The target was a Trm112p-domain-containing protein from Basidiomycota.

Target sequence: MRLITHNLLSCHAKLCSAPTNFPLDLQNCTTVEDRPVDFNPDFLRGFLPKLEWPALLRASRQLGDASLPEQPPASFTLSHTTASTEDAMQTEKATSSEDEEEVLKKLHHVLLELHVIDGEMTCPSCHRVFPIKSGIPNMLLAEHELRK

Starting minibinder, 65 residues: QNFYDLGYLRPRTRERAERLARMVSERKGDEIADAIAYTDENGNLYLEVLFYSGSIEEILIKKAQ

Co-folded model of the target and the binder:
């Protein structure tokens, strides 16, 4: 399981509701692999509007990765930054993309290259455990966990 | 890249999920980046599909019995 997938997961057990059903806590992740993936910044930028940064930060730290900043760069939440004033700002425009690119590369590694092969995800509200086996999270609920 | 795995689904349900995901991919003209199956609180089986555009689609695979 990659952390891009984890960022999309919540607990649907009958006792849970948003926001307390998200994010799931990674626990007992006994096998974690780093699998290289070609860098695709256009895909990452397309995903940014869906990305829950605090959830990703928490999950990455639970796997022992501390490379991401505590806050996303401001450019991640804005349309492409244009200079605020025309006379002095053209030079400023040229320099901001390098810092964004550096964080995008770290994001690429954390979202797409870390794989939880064996582990567990636990709902912070109802404490339901969702197993990860052979890299696959099992998000299927038993009948007694459903609303009637 | 199709690195998602739906092998924990029963074979006929898995085939249905994959077929529906491909139909959505073809209609959108967008390539599947990842997919995950889950049960909602009512027992409905959904597939959440991430596309290389960054869009996400939720597909009902099977209603609760």
């Amino acid at each position: 399981m990659r952390l891009i997938t984890h960022n999309l997961l919540s607990c649907h057990a009958k006792l849970c509701s948003a926001p307390t059903n998200f994010p799931l806590d990674l626990q007992n992740c006994t096998t974690v692999e780093d699998r290289p993936v070609d860098f695709n910044p256009d895909f990452l930028r397309g995903f940014l509007p869906k990305l829950e940064w605090p959830a990703l930060l928490r999950a990455s730290r639970q796997l022992g990765d501390a490379s991401l900043p505590e806050q996303p760069p401001a450019s991640f939440t804005l349309s492409h930054t244009t200079a605020s004033t025309e006379d002095a700002m053209q030079t400023e425009k040229a320099t901001s993309s390098e810092d964004e690119e550096e964080v995008l590369k770290k994001l690429h590694h954390v979202l797409l290259e870390l794989h939880v092969i064996d582990g567990e995800m636990t709902c912070p509200s109802c404490h339901r455990v969702f197993p990860i086996k052979s890299g696959i999270p099992n998000m299927l609920l038993a009948e007694h966990e459903l609303r009637k | 890249q199709n690195f998602y795995d739906l092998g924990y689904l029963r074979p006929r349900t898995r085939e249905r999920a994959e077929r529906l995901a491909r139909m959505v991919s073809e209609r959108k003209g967008d390539e599947i980046a990842d997919a995950i199956a889950y049960t909602d609180e009512n027992g409905n089986l959904y597939l959440e599909v991430l596309f290389y555009s960054g869009s996400i689609e939720e597909i009902l695979i099977k209603k609760a019995q």

All structures and binding effects described here were computed, and none has been checked by experiment.

The first variant combined A33F and T39Q, and the modelled interaction got stronger. Both positions lay in the binder's first strand. Ala33 had rested against target Phe43, whereas the larger phenylalanine also reached target Arg2 and Leu112. Gln39 preserved threonine's contacts with target Leu140 and Leu141, including a hydrogen bond to the Leu141 backbone, but lost a main-chain hydrogen bond with Met139. Elsewhere, binder Ile56 gained target Leu8, and binder Tyr52 drew back from Phe43. Fuller coverage of nonpolar surface may explain the gain, although neither mutation was tested alone. The double mutant became the incumbent, the design on which the next mutations were made.

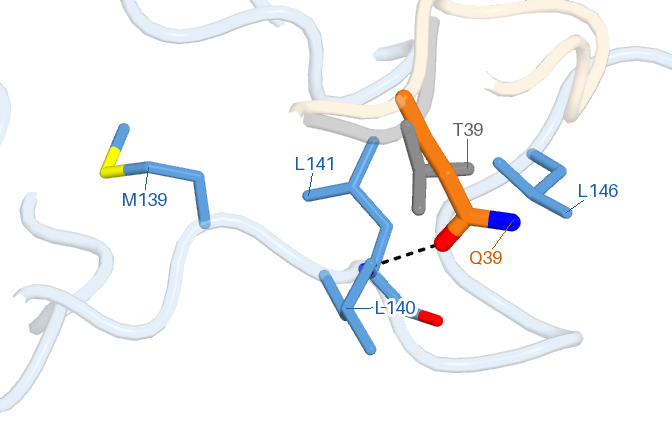
T39Q beside target Met139, Leu140, Leu141 and Leu146, with the old side chain in gray, the new one in orange and target residues in blue. The close-ups each come from a single predicted structure, whose polar contacts are dashed; only those that persist from model to model count as bonds in the text.

With Y8D and Q39A, predicted affinity decreased sharply. Tyr8, in a binder loop, had lain against target Ile136 and Leu140; aspartate exchanged those contacts for a hydrogen bond to target Asn138. Alanine at binder position 39 lost the hydrogen bond to Leu141 and only grazed the target. Both mutations thus withdrew side chains from around Leu140, a loss that the new polar bond apparently could not repay.

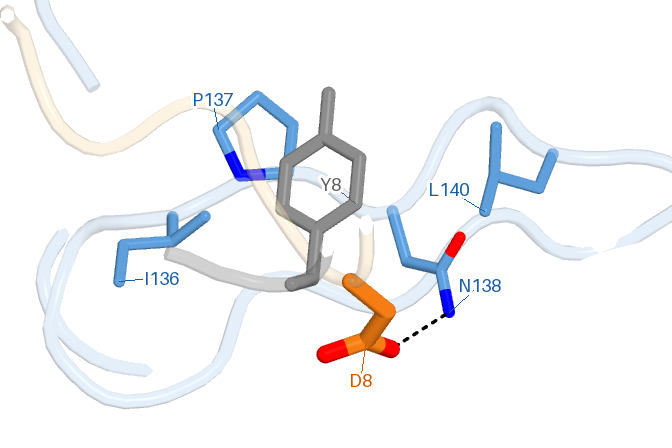
Y8D with target Ile136, Pro137, Asn138 and Leu140.

The single mutation S53Y made the modelled interaction much weaker. In its binder loop, Ser53 had lightly brushed target Phe43 and Gly46, but tyrosine found no lasting contact, and binder Leu50 lost touch with target Phe47. The bulky ring may have disturbed the fit beside this target helix, though such modest contact changes hardly account for the size of the decline.

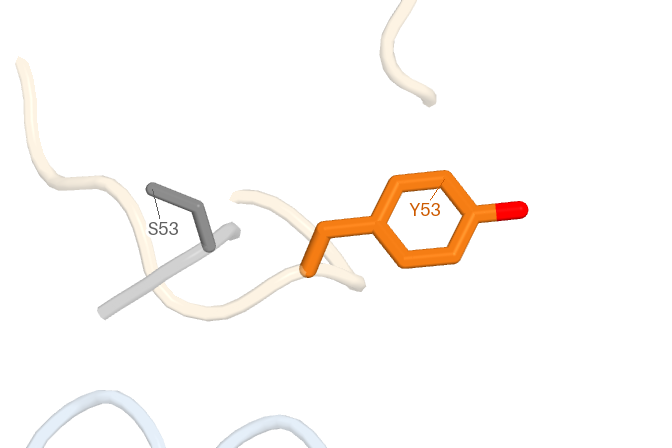
S53Y, with no target residue near enough to be drawn.

Pairing Y8V with D34F brought a large decrease in predicted affinity. The complex could not be modelled reliably, so only the former contacts offered clues. Valine removed the binder's aromatic ring from target Ile136 and Leu140, while phenylalanine removed the charge with which Asp34, in the first strand, had formed a salt bridge to target Arg2. Either mutation, or both, could have been responsible.

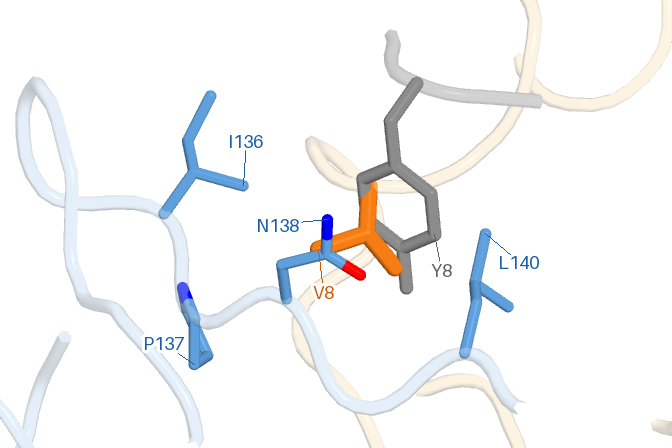
Y8V shown against target Ile136, Pro137, Asn138 and Leu140.

The next variant carried Y52F and I56V, and predicted affinity increased. Binder loop residue 52 stayed peripheral: tyrosine had skimmed target Asn40 and Phe43, and phenylalanine skimmed only Phe43. In the binder's third strand, Val56 kept isoleucine's contacts with target Leu8 and Lys50 and added Phe47. Being shorter by a carbon, valine may have let the strand settle closer to these helical residues, although removal of the hydroxyl at position 52 could also have contributed. Both mutations passed into the incumbent.

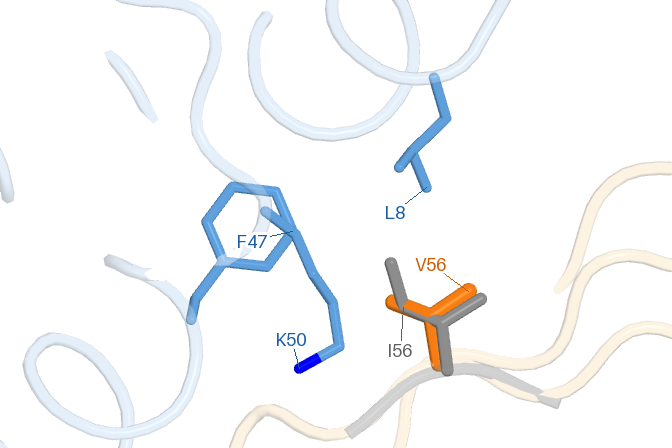
I56V among target Leu8, Phe47 and Lys50.

D5P together with S55Y left the modelled interaction essentially unchanged. Proline in the binder loop rested on target Ile136, which aspartate had only grazed, and tyrosine in the third strand similarly firmed up a marginal contact with target Gly46. Closer contact at these sites brought no net benefit, and the incumbent was retained.

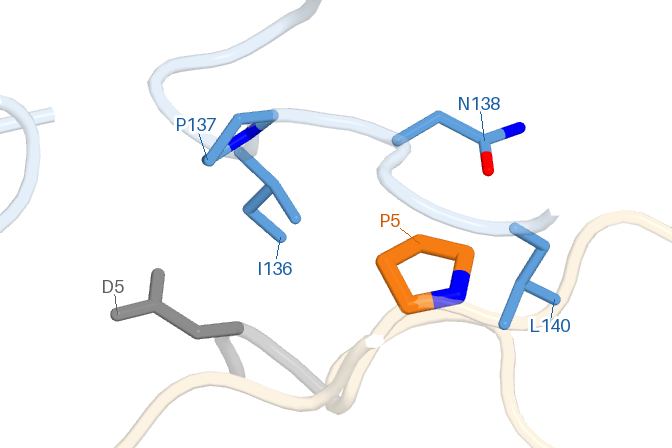
D5P near target Ile136, Pro137, Asn138 and Leu140, with the old binder superimposed on the new pose.

When Q39V was combined with V56I, the modelled interaction became far weaker, and no dependable binding geometry emerged. Binder Gln39 had lain along target Leu140 and Leu141 and hydrogen-bonded to the latter's backbone, a bond that a valine side chain cannot make. Binder Val56 had met target Leu8, Phe47 and Lys50. Since isoleucine had been accommodated there in earlier designs, position 39 was the likelier source of trouble, but the two effects were not separated.

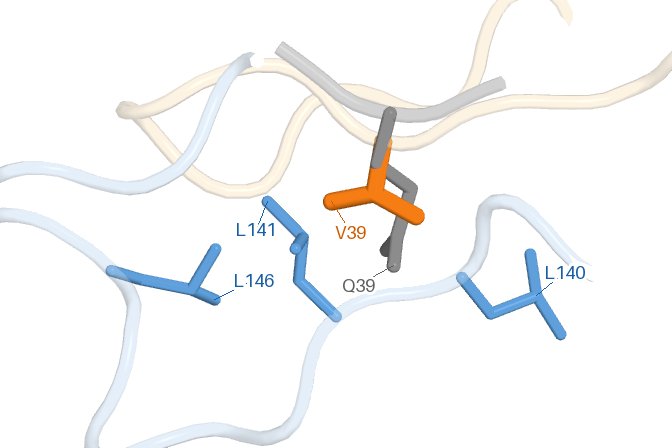
Q39V alongside target Leu140, Leu141 and Leu146.

L50R decreased predicted affinity steeply. From the binder's second strand, Leu50 had occupied a hydrophobic patch formed by target Ile4, Phe43 and Phe47. Arginine instead hydrogen-bonded to the backbone of target Ile4 and Thr5 and to the Thr5 side chain, while lying against Thr5 and Leu8. Other contacts were rearranged as well: binder Phe33 gained target Ile4, for example, but binder Gln39 lost its packing against Leu141, and Val56 parted from Phe47. A charged group is costly to strip of water, and the new hydrogen bonds probably did not offset placing one in such oily surroundings.

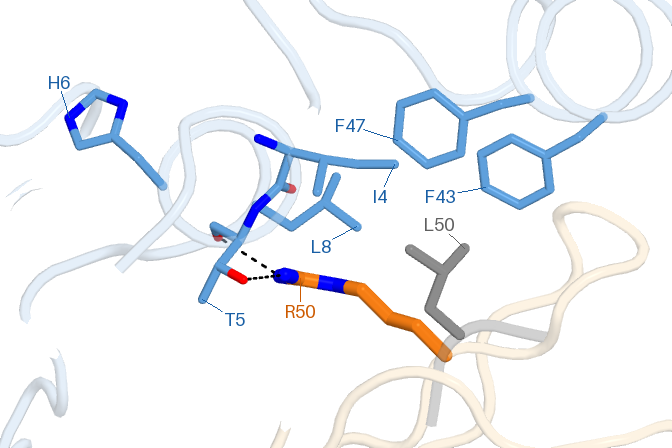
L50R amid target Ile4, Thr5, His6, Leu8, Phe43 and Phe47.

At the same position, L50M left predicted affinity about where it was. Methionine kept the contact with target Ile4 and traded Phe43 and Phe47 for Leu8. Comparison with arginine suggested that nonpolar character mattered more here than the exact set of partners. With no advantage to methionine, the incumbent kept its leucine.

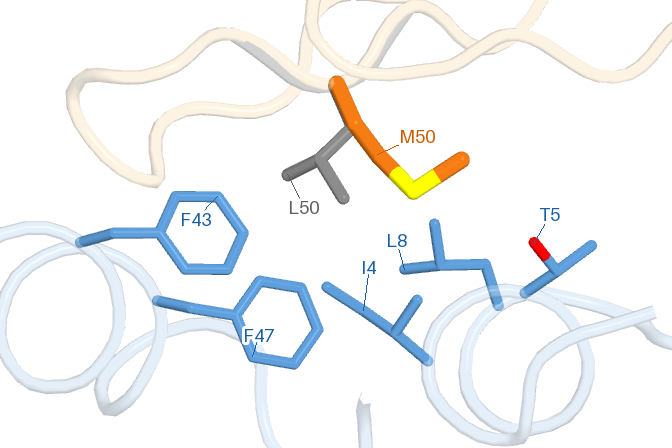
L50M amid target Ile4, Thr5, Leu8, Phe43 and Phe47.

A variant bearing S55I and V56I gave a weaker modelled interaction. In the binder's third strand, Ile55 made no persistent contact where serine had brushed target Gly46. Ile56 met the same target residues as valine, namely Leu8, Phe47 and Lys50, and binder Ile36 even gained target Met139. The contacts therefore did not explain the decline, although it was consistent with a preference for the smaller residue at position 56.

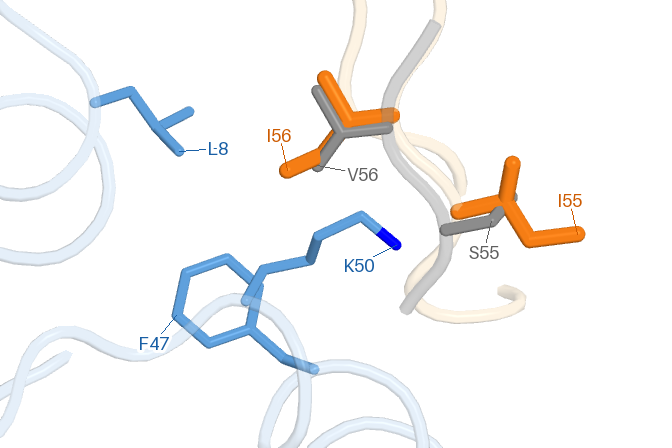
V56I and S55I, with target Leu8, Phe47 and Lys50.

After A37L, in the binder's first strand, predicted affinity decreased greatly. Alanine had been only in glancing contact with target Met139, whereas Leu37 formed main-chain hydrogen bonds with target Pro137 and Met139. However, binder Leu9 lost target Leu140, and binder Val56 lost target Leu8. Making room for the larger side chain may have shifted the binder, improving local backbone pairing at the expense of hydrophobic contacts elsewhere.

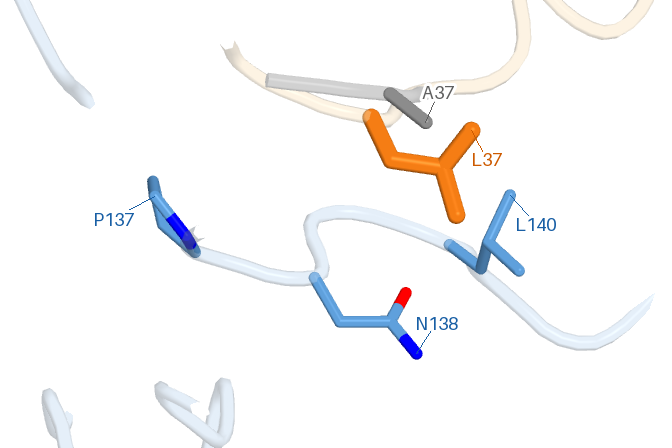
A37L near target Pro137, Asn138 and Leu140, with the old binder overlaid on the new pose.

The modelled interaction got much weaker with G54Y. Gly54, in the binder's third strand, had sat just within reach of target Phe43, Gly46 and Phe47, and the mutant could not be placed on the target with confidence. Glycine lets a strand approach a helix closely, so a plausible inference is that there was no room for an aromatic ring.

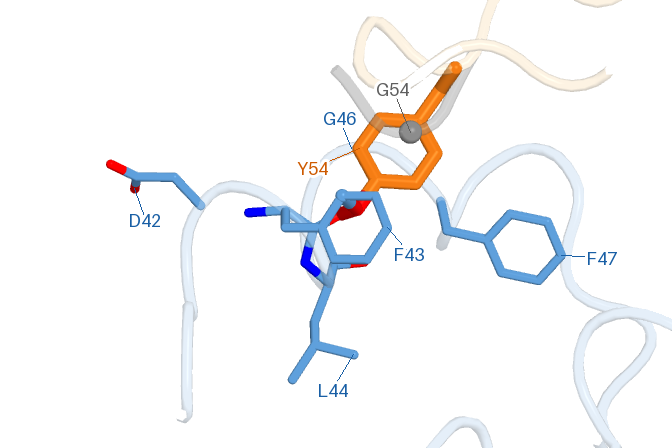
G54Y beside target Asp42, Phe43, Leu44, Gly46 and Phe47.

With D5S, the modelled interaction got stronger. Serine, like aspartate, made only slight contact with target Ile136 from the binder loop. The differences appeared elsewhere: binder Tyr8 gained target Pro137, while binder Asp34 lost its salt bridge to target Arg2. Serine may have allowed the loop to seat Tyr8 more favorably, though its own contacts offered no explanation, and the salt bridge appeared dispensable. Ser5 joined the incumbent.

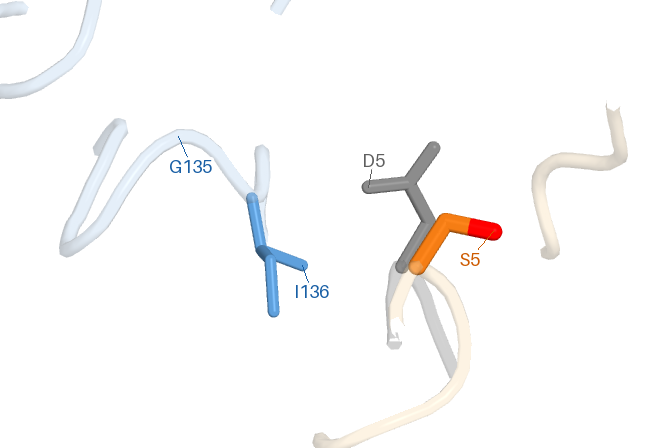
D5S next to target Gly135 and Ile136.

A37K and D40E, both in the binder's first strand, together produced a large decrease in predicted affinity. Lys37 reached target Leu140, where alanine had merely skimmed Met139, and Glu40 remained as marginal as aspartate near target His12 and Leu146. Although binder Gln39 gained Leu146, binder Ile36 lost target Leu9 and Pro137, and binder Tyr38 lost Met139. As with leucine, a larger residue at position 37 seemed to unseat other contacts, but a contribution from D40E could not be excluded.

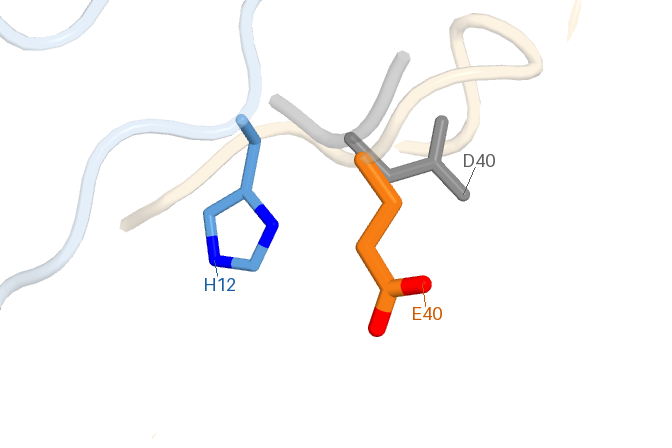
D40E and target His12.

Introducing Y8G with L45Y made the modelled interaction far weaker and left the binder's placement uncertain. Binder Tyr8 had covered target Ile136, Pro137 and Asn138, while Leu45, in the second strand, had only just reached target Leu140. Glycine would both remove the ring and loosen the loop, and tyrosine at position 45 might add crowding. This was another steep loss accompanying replacement of Tyr8, which implicated that residue, although each case involved a second mutation.

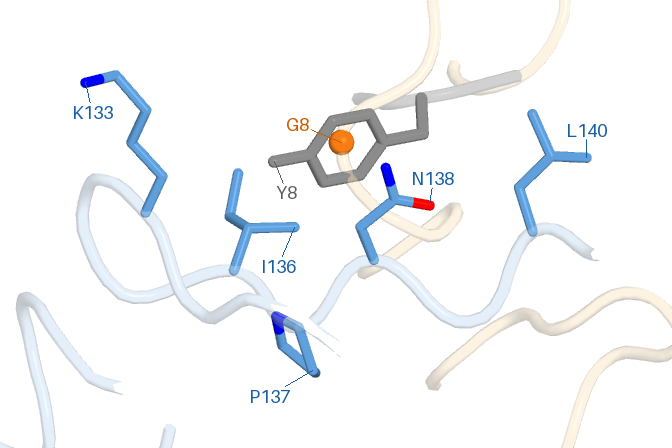
Y8G with target Lys133, Ile136, Pro137, Asn138 and Leu140.

For the combination of S55A and V56L, predicted affinity decreased. Binder Ala55 did not maintain serine's faint contact with target Gly46. Leu56 retained target Leu8 and Lys50 but lost Phe47, while binder Tyr4 picked up target Ile136. Leucine is longer than valine and branches farther from the backbone, so it may have fitted this site less well despite being hydrophobic; the share due to Ala55 remained unknown.

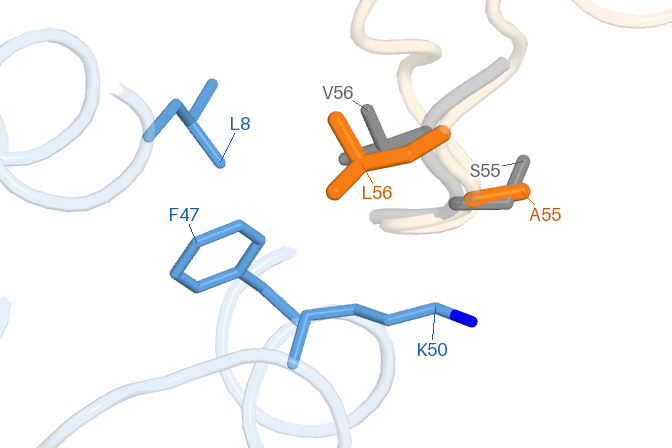
V56L and S55A, with target Leu8, Phe47 and Lys50.

Y4Q paired with G43I made no appreciable difference to predicted affinity. Binder loop residue 4 stayed at the fringe of target Ile136. In the second strand, Ile43 engaged target Leu141 and Ala142, where glycine had only grazed Leu146. Binder Tyr8 gained target Leu140, and new main-chain hydrogen bonds joined binder Tyr8 to target Arg147 and binder Arg10 to target Glu145. In exchange, binder Tyr8 and Ile36 left Pro137, and binder Glu41 lost its main-chain bond to Arg147. Gains and losses apparently cancelled, and neither mutation was kept.

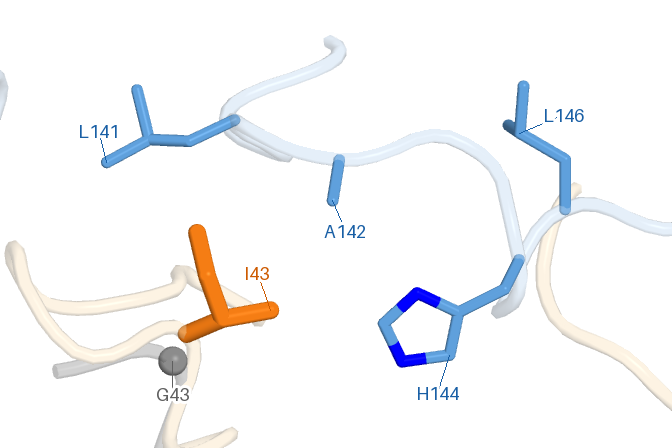
G43I beside target Leu141, Ala142, His144 and Leu146.

The best design overall was the incumbent carrying D5S, A33F, T39Q, Y52F and I56V. Its modelled interaction was much stronger than that of the starting binder, and its interface was predicted with confidence.

Final sequence: QNFYSLGYLRPRTRERAERLARMVSERKGDEIFDAIAYQDENGNLYLEVLFFSGSVEEILIKKAQ

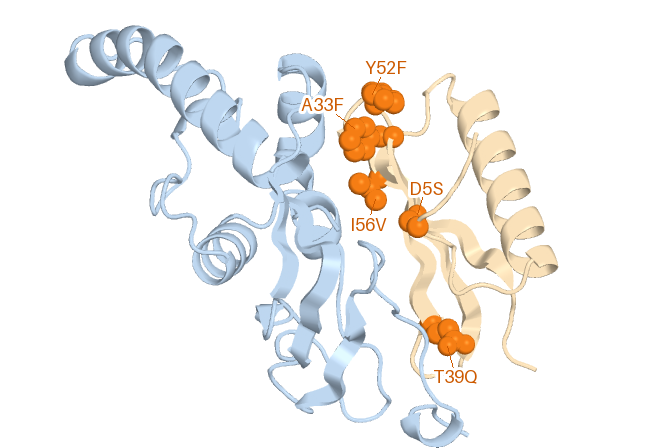
The whole final complex, with the target in pale blue, the binder in pale orange and side chains that differ from the start as orange spheres.

The predictions favored a binder that engaged two regions of this target. On the helical surface, they favored nonpolar side chains of suitable size: binder Phe33 against target Phe43, Leu112 and nearby Arg2; Leu50 against target Ile4, Phe43 and Phe47; and Val56 against target Leu8, Phe47 and Lys50. Methionine served about equally well at position 50, whereas variants with isoleucine or leucine at position 56 fared less well, always alongside another change. Binder Ile36 linked the two regions through target Thr5, Leu9 and Pro137.

Along the target segment from Ile136 to Arg147, the predictions favored hydrophobic contact combined with hydrogen bonds to the backbone. The binder's aromatic Tyr8 covered target Ile136 through Asn138, its Leu9 met Leu140, and its Tyr38 met Met139 and His12. Binder Gln39 supplied both packing and a hydrogen bond at target Leu141, and binder Glu41 paired its main chain with target His12 and Arg147. Serine was preferred to aspartate at binder position 5, despite little direct contact.

The models argued against a charge at binder position 50, against bulky replacements for Ala37, Ser53 or Gly54, and, on the evidence of paired mutations, against removing the ring at position 8 or putting a small nonpolar residue at position 39. Added hydrogen bonds did not rescue variants that gave up established hydrophobic contacts, so the predictions favored preserving the fit at both regions at once.